The binder covered a mostly helical surface of the TipAS antibiotic-recognition domain-containing protein from Lactobacillus, where aromatic and other nonpolar side chains lay among charged ones. All structures and effects on binding described here were computed, not measured.

Target sequence: MKNNEKQYGTEIREKYGDAKIDCSNQKFNSLSENEFSHFKELSAEILTELKNLANTTDIKQPAAKHLFDLHKEYLLTLWPKDQYSAEAHKNLAKMYICDKRFSKYYEEGTGNPEAAKTLKAIIDYYA

Starting minibinder: MSEEERNRRILRRVKRLLRLYEASGESFESFRDFIDEVVDDGEPDEDNDFVKIVLYAVAAASQQ

The binder had three helices. Helix 1 ran along the target's Phe28, Glu33 and Phe36, helix 2 reached its Arg101, and helix 3 met its Phe39, Leu78, Trp79, Phe102 and Tyr105. Each candidate carried mutations in the binder and was compared with the reference, the best design up to that point.

Leu11 to Met with Ile53 to Met scored above the starting design and became the reference. Met11, in helix 1, kept the target's Glu33 and Phe36 but left its Phe28. Met53, in helix 3, touched the same target rings as isoleucine: Phe102, Tyr105 and Tyr106. Flexible methionine may have fitted these aromatics more easily, although the contacts showed no clear gain.

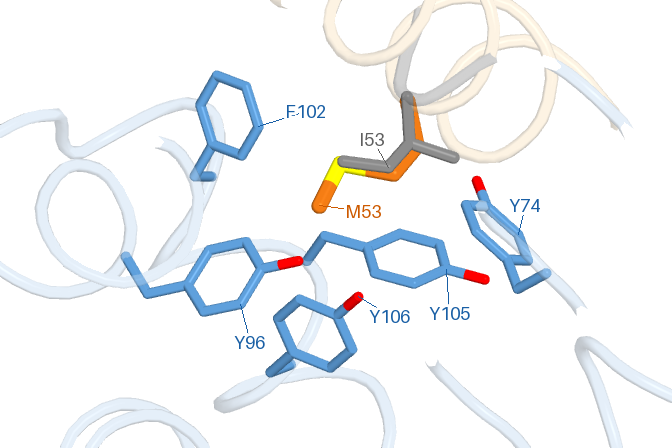
Ile53 to Met near the target's Phe102, Tyr105 and Tyr106, with the old side chain gray, the new one orange and target residues blue. Dashes in these pictures mark polar contacts in a single prediction; the description keeps to bonds found in a majority of the models.

Met53 to Gln, Tyr56 to Glu and Gln63 to Glu together were predicted to bind more weakly. Gln53 hydrogen-bonded to the target's Tyr106 but lost its Phe102, Glu56 stopped touching its Arg101, and position 63 stayed free. Polar groups probably made poorer partners for this aromatic patch.

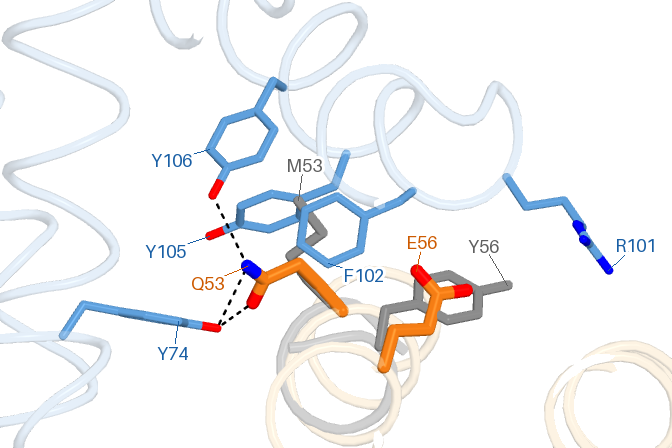
Met53 to Gln and Tyr56 to Glu beside the target's Arg101, Phe102, Tyr105 and Tyr106.

The candidate with Arg8 to Lys, Asp33 to Glu and Phe50 to Tyr scored far below the reference. Arg8 had formed a salt bridge with the target's Glu33, and Phe50 had nestled among its Phe36, Phe39, Lys40 and Ser43. The new complex could not be modelled reliably, so its contacts offered no explanation.

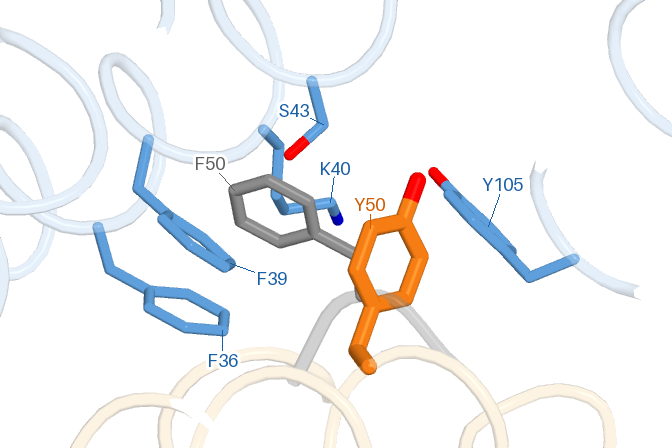
Phe50 to Tyr with the target's Phe36, Phe39, Lys40 and Ser43.

Glu3 to Asp with Leu18 to Ile weakened predicted binding. Ile18 added the target's Phe28 and Asn29 to leucine's contact with Gln26, but the shorter Asp3 lost the salt bridge to the target's Lys40. The binder's Asn7 also lost its hydrogen bond to that lysine, and these losses may have outweighed the extra packing.

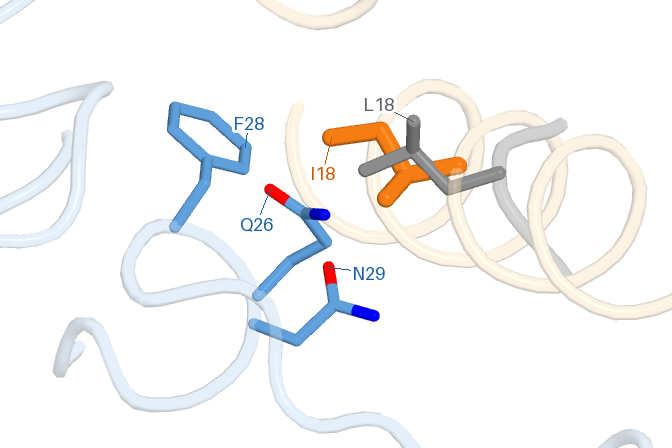
Leu18 to Ile by the target's Gln26, Phe28 and Asn29.

Tyr21 to Phe and Glu29 to Thr scored about level with the reference, which stayed. Neither original residue had a steady partner. Phe21 reached the target's Ile21 and Thr29 grazed its Tyr16 and Gly17, apparently too little to matter.

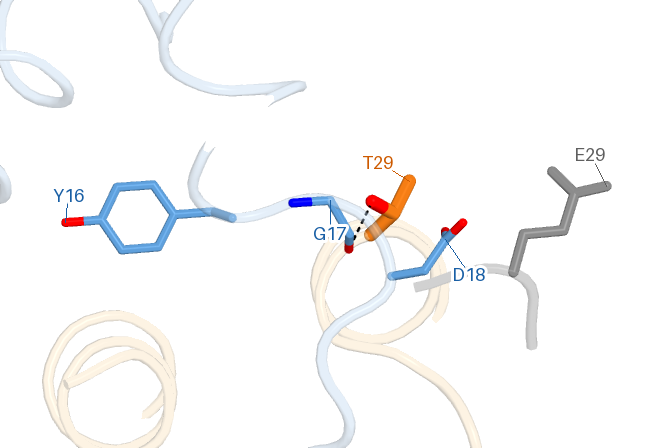
Glu29 to Thr near the target's Tyr16 and Gly17.

Asp33 to Glu and Phe50 to Tyr, this time with Arg8 intact, were predicted to bind far more weakly. Binder position 33 had no lasting contact in either form. Tyr50 touched the target's Lys40 and Tyr105 but lost its Phe36, Phe39 and Ser43. That made position 50 the likelier cause, perhaps because the pocket had no room for a hydroxyl.

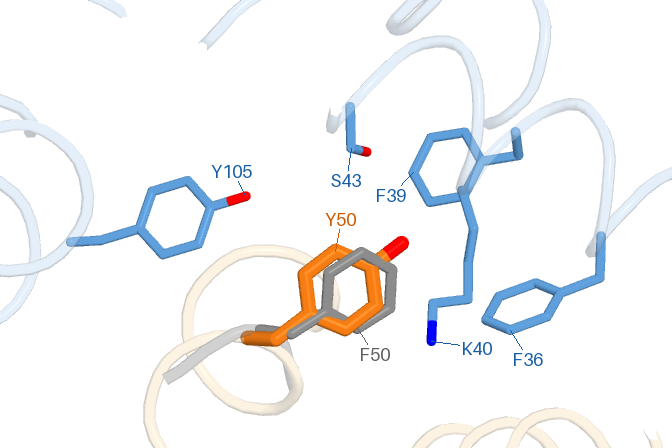
Phe50 to Tyr among the target's Phe36, Phe39, Lys40 and Tyr105.

Met11 to Leu, Lys15 to Arg and Gln63 to Val scored below the reference. Leu11 traded the target's Glu33 for its Phe28, Arg15 added hydrogen bonds to the target backbone at Asn29 and Leu31, and Val63 found its Tyr16. However, the binder's Val54 came off the target's Leu78, so gains at the edge may have cost packing in the middle.

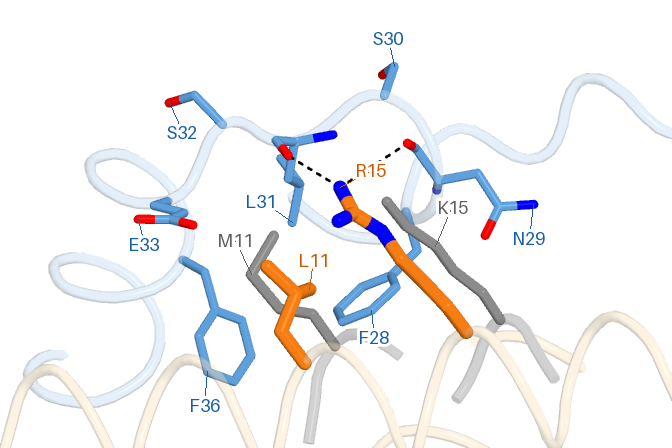
Met11 to Leu and Lys15 to Arg along the target's Phe28, Asn29, Leu31 and Phe36.

With Tyr21 to Arg and Arg32 to Leu, the binder was predicted to bind more tightly, and this candidate became the reference. Arg21 lay against the target's Ile21, where tyrosine had made no steady contact. In helix 2, Arg32 had paired with the target's Asp99 but also crowded its positive Arg101. Leu32 gave up the salt bridge and rested on the target's Arg101 and Phe102, plausibly relieving repulsion. The pose shifted too, bringing the binder's Leu18 against the target's Asn25.

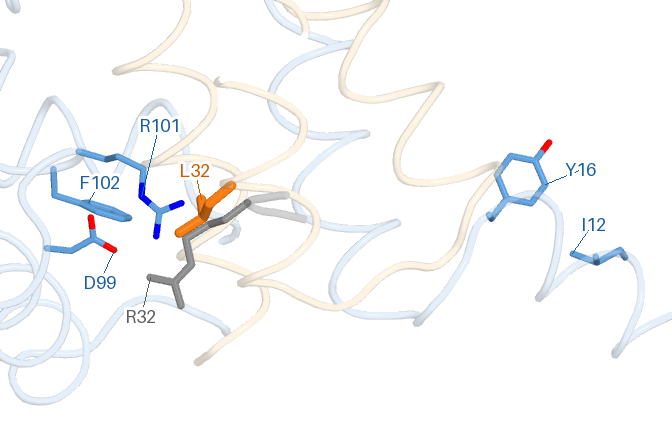
Arg32 to Leu beside the target's Asp99, Arg101 and Phe102.

Met53 to Phe, Ala57 to Val and Ala61 to Thr left predicted binding essentially unchanged and were not kept. Phe53 added the target's Tyr96, Phe102 and Tyr106 to methionine's Tyr74 and Tyr105. Val57 gained the target's Leu78, while Thr61 stayed on its Trp79. Helix 2 lost packing against the target's Arg101 and Phe102, possibly cancelling the benefit of a bulkier helix 3.

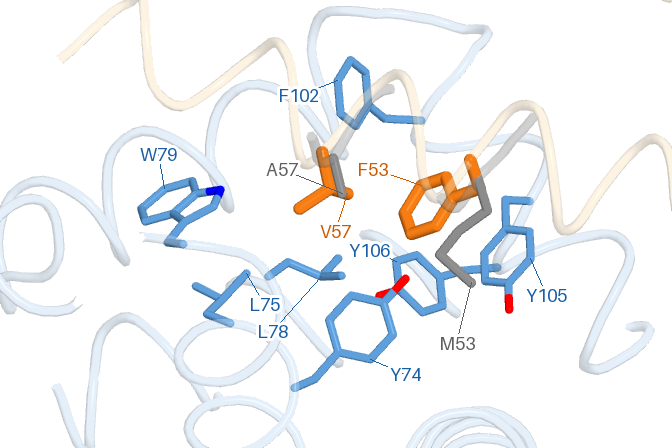
Met53 to Phe and Ala57 to Val with the target's Tyr74, Leu78, Phe102 and Tyr105.

Leu18 to Asn, Phe50 to Leu and Ala61 to Arg fell far below the reference. The pose moved, Asn18 lost the target's Asn25, and Leu50 kept only its Lys40, leaving the rings of Phe36, Phe39 and Tyr105. Arg61 reached beyond the target's Trp79 to Gln83 and Ala88, which seemingly could not make up for the lost nonpolar packing.

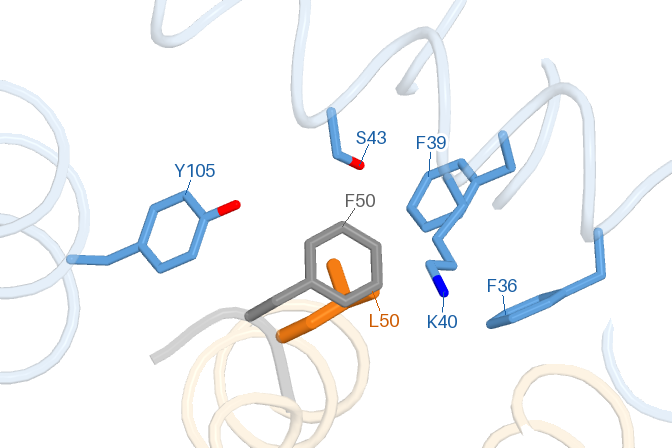
Phe50 to Leu with the target's Phe36, Phe39, Lys40 and Tyr105.

Predicted binding was much weaker with Arg6 to Phe, Asp33 to Tyr and Gln64 to His. Phe6 removed a positive charge near the target's Lys40, and the terminal His64 added a hydrogen bond to the backbone of its Gln83. The likeliest cost was at Tyr33, which only brushed the target's Arg101, where Asp33 formed a salt bridge in the current reference.

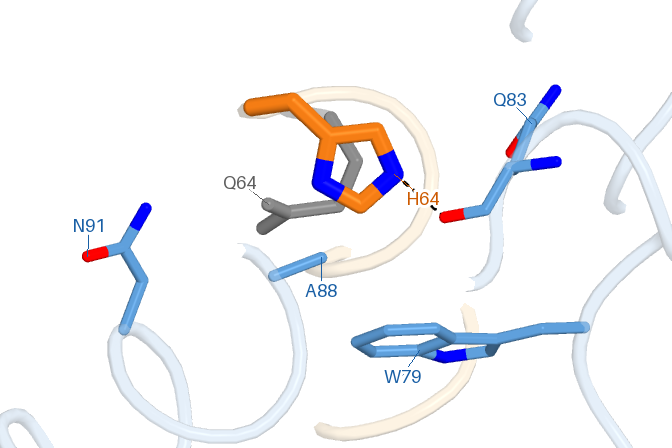
Gln64 to His near the target's Trp79, Gln83 and Ala88.

Leu18 to Ala with Ala60 to Leu scored far below the reference. Ala18 lost the target's Asn25 and Phe28, while Leu60 pressed on its Leu92, which alanine had only skimmed. The binder shifted, perhaps because it had lost support in helix 1, gained too much bulk in helix 3, or both.

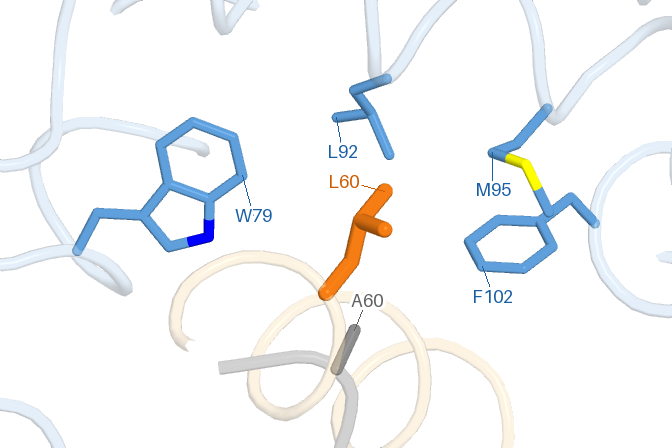
Ala60 to Leu by the target's Trp79, Leu92 and Phe102.

Asn7 to Asp, Tyr56 to Arg and Ala57 to Thr scored above the reference and replaced it. Asp7 turned a hydrogen bond with the target's Lys40 into a salt bridge. Arg56 kept tyrosine's packing on the target's Arg101 and Phe102 and added a hydrogen bond to the Arg101 backbone. Thr57 moved from the target's Tyr74 to its Leu78, retaining a backbone hydrogen bond to Trp79. The binder's Met53 also settled against the target's Tyr96, Phe102 and Tyr106. Any of these changes could have contributed.

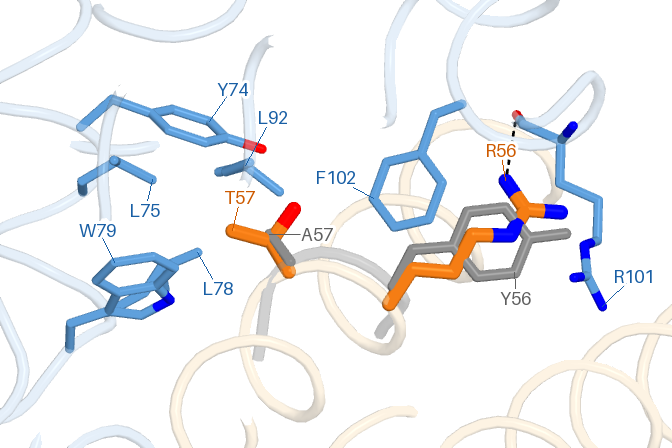
Ala57 to Thr and Tyr56 to Arg with the target's Leu78, Trp79, Arg101 and Phe102.

Ile10 to Ala and Ala60 to Val scored much the same as the reference and were set aside. Ala10 still touched the target's Phe36, and Val60 made firmer contact than alanine with its Trp79 and Leu92, also reaching Phe102. A smaller side chain at one site may have offset a larger one at the other.

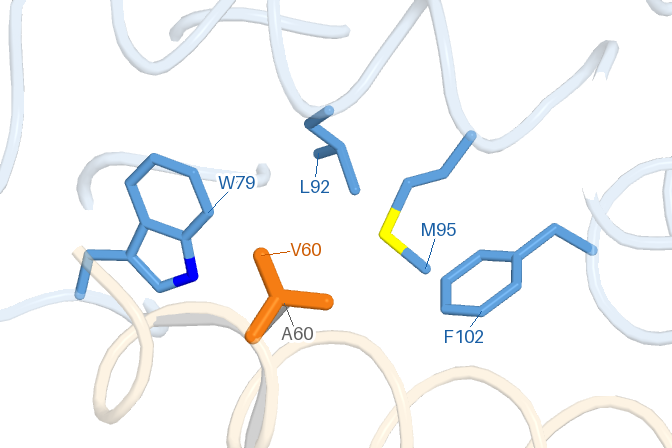
Ala60 to Val among the target's Trp79, Leu92 and Phe102.

The combination of Met11 to Arg, Ala61 to Gly and Ser62 to Ala was predicted to bind more weakly. Arg11 exchanged the target's Glu33 for Phe28 and hydrogen-bonded to its Leu31 backbone. Ala62 kept serine's contacts and gained a backbone bond to the target's Gln83. Gly61, however, lost most of alanine's contact with the target's Trp79, and glycine also tends to destabilize helices.

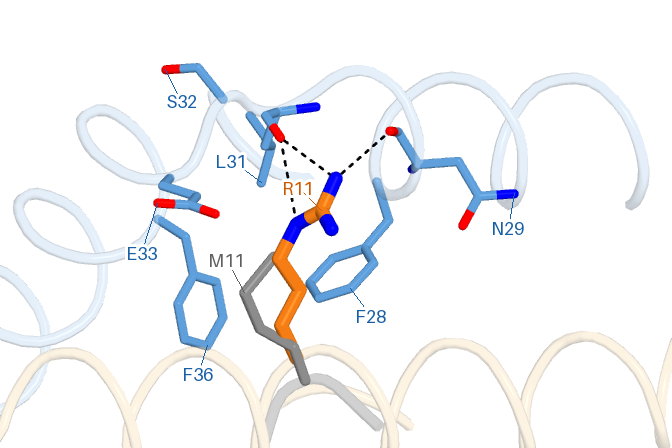
Met11 to Arg near the target's Phe28, Leu31, Glu33 and Phe36.

Leu18 to Met with Phe28 to Thr scored far lower than the reference. Met18 preserved leucine's contacts with the target's Asn25 and Phe28. In helix 2, the binder's own Phe28 had leaned on the target's Met95, whereas Thr28 had no steady partner. Losing that ring was the more visible explanation, though an effect of Met18 could not be excluded.

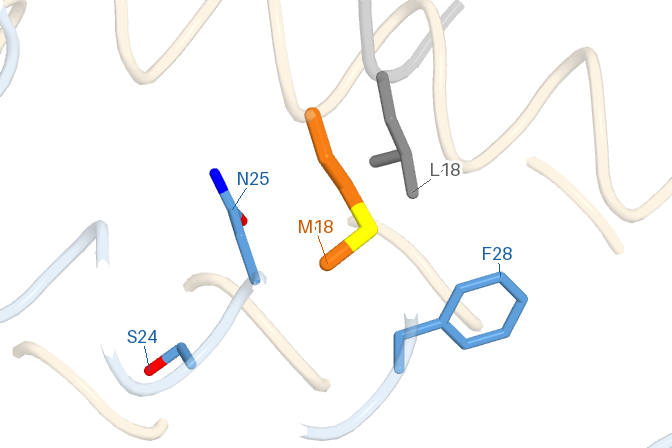
Leu18 to Met beside the target's Ser24, Asn25 and Phe28.

Met11 to Arg, Val14 to Ile and Glu22 to Val came in below the reference. Arg11 kept methionine's partners and again bonded to the target's Leu31 backbone, Ile14 added its Phe36, and Val22 removed a negative charge near its Asp22. These contacts did not explain the decline, though partly burying arginine's charge may have been costly.

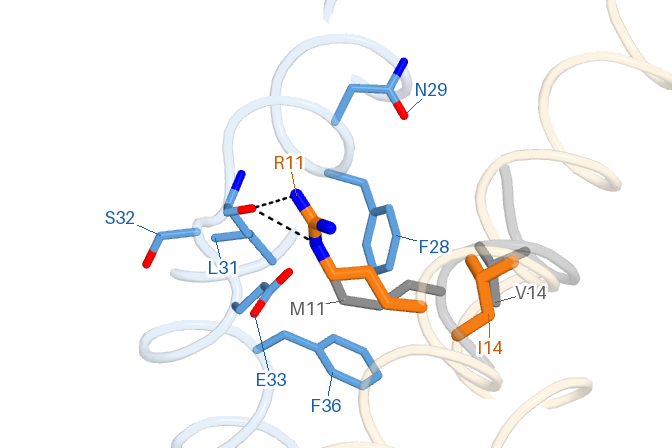
Met11 to Arg and Val14 to Ile with the target's Phe28, Leu31, Glu33 and Phe36.

Glu22 to Asn with Ala61 to Leu was predicted to bind less tightly. Asn22 removed the same charge clash but made no lasting contact. Leu61 added the target's Lys20 to Trp79, while the binder's Val54 and Val58 lost packing on the target's Phe28, Ser24 and Leu78. The larger residue may have levered helix 3 away.

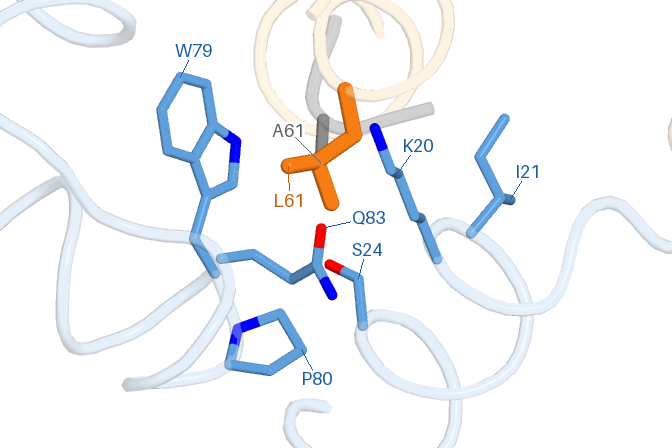
Ala61 to Leu near the target's Lys20 and Trp79.

The best design overall was the reference formed by adding Asp7, Arg56 and Thr57 to the earlier Met11, Met53, Arg21 and Leu32. It scored far above the start, and its interface was predicted with confidence.

Final sequence: MSEEERDRRIMRRVKRLLRLREASGESFESFLDFIDEVVDDGEPDEDNDFVKMVLRTVAAASQQ

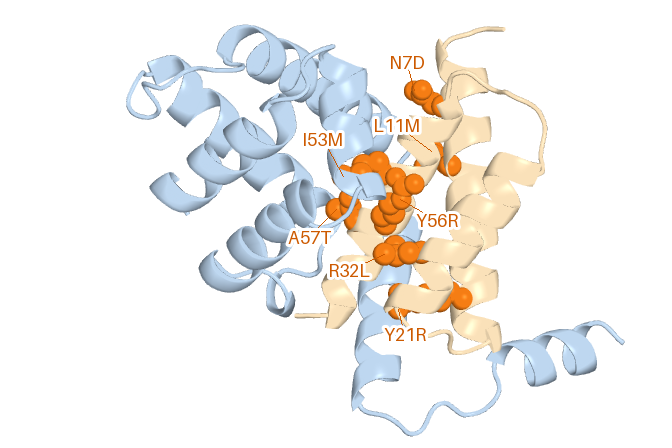
The final complex, with the target pale blue, the binder pale orange and side chains that differ from the start as orange spheres.

Since mutations always came in groups, preferences at single positions remained inferences. The predictions favored a nonpolar core on helix 3: Phe50 against the target's Phe36 and Phe39, methionine at 53 among its Tyr96, Phe102, Tyr105 and Tyr106 (phenylalanine was tolerated), and Val54 and Val58 on its Leu78. Modest side chains, Thr57 and Ala61, suited the area around the target's Trp79. The other helices contributed Met11 on the target's Phe36, Leu18 on its Asn25 and Phe28, and an aromatic ring at binder position 28 on its Met95.

Around this core, the predictions favored acidic residues at binder positions 7 and 33, facing the target's Lys40 and Arg101, with neutral leucine at 32 and arginine at 21 and 56. They argued against replacing the binder's Phe50, Leu18 or Phe28, and against glutamine at 53, arginine at 11, and glycine or a long side chain at 61. New hydrogen bonds at the edge generally did not improve predicted binding when core packing was lost.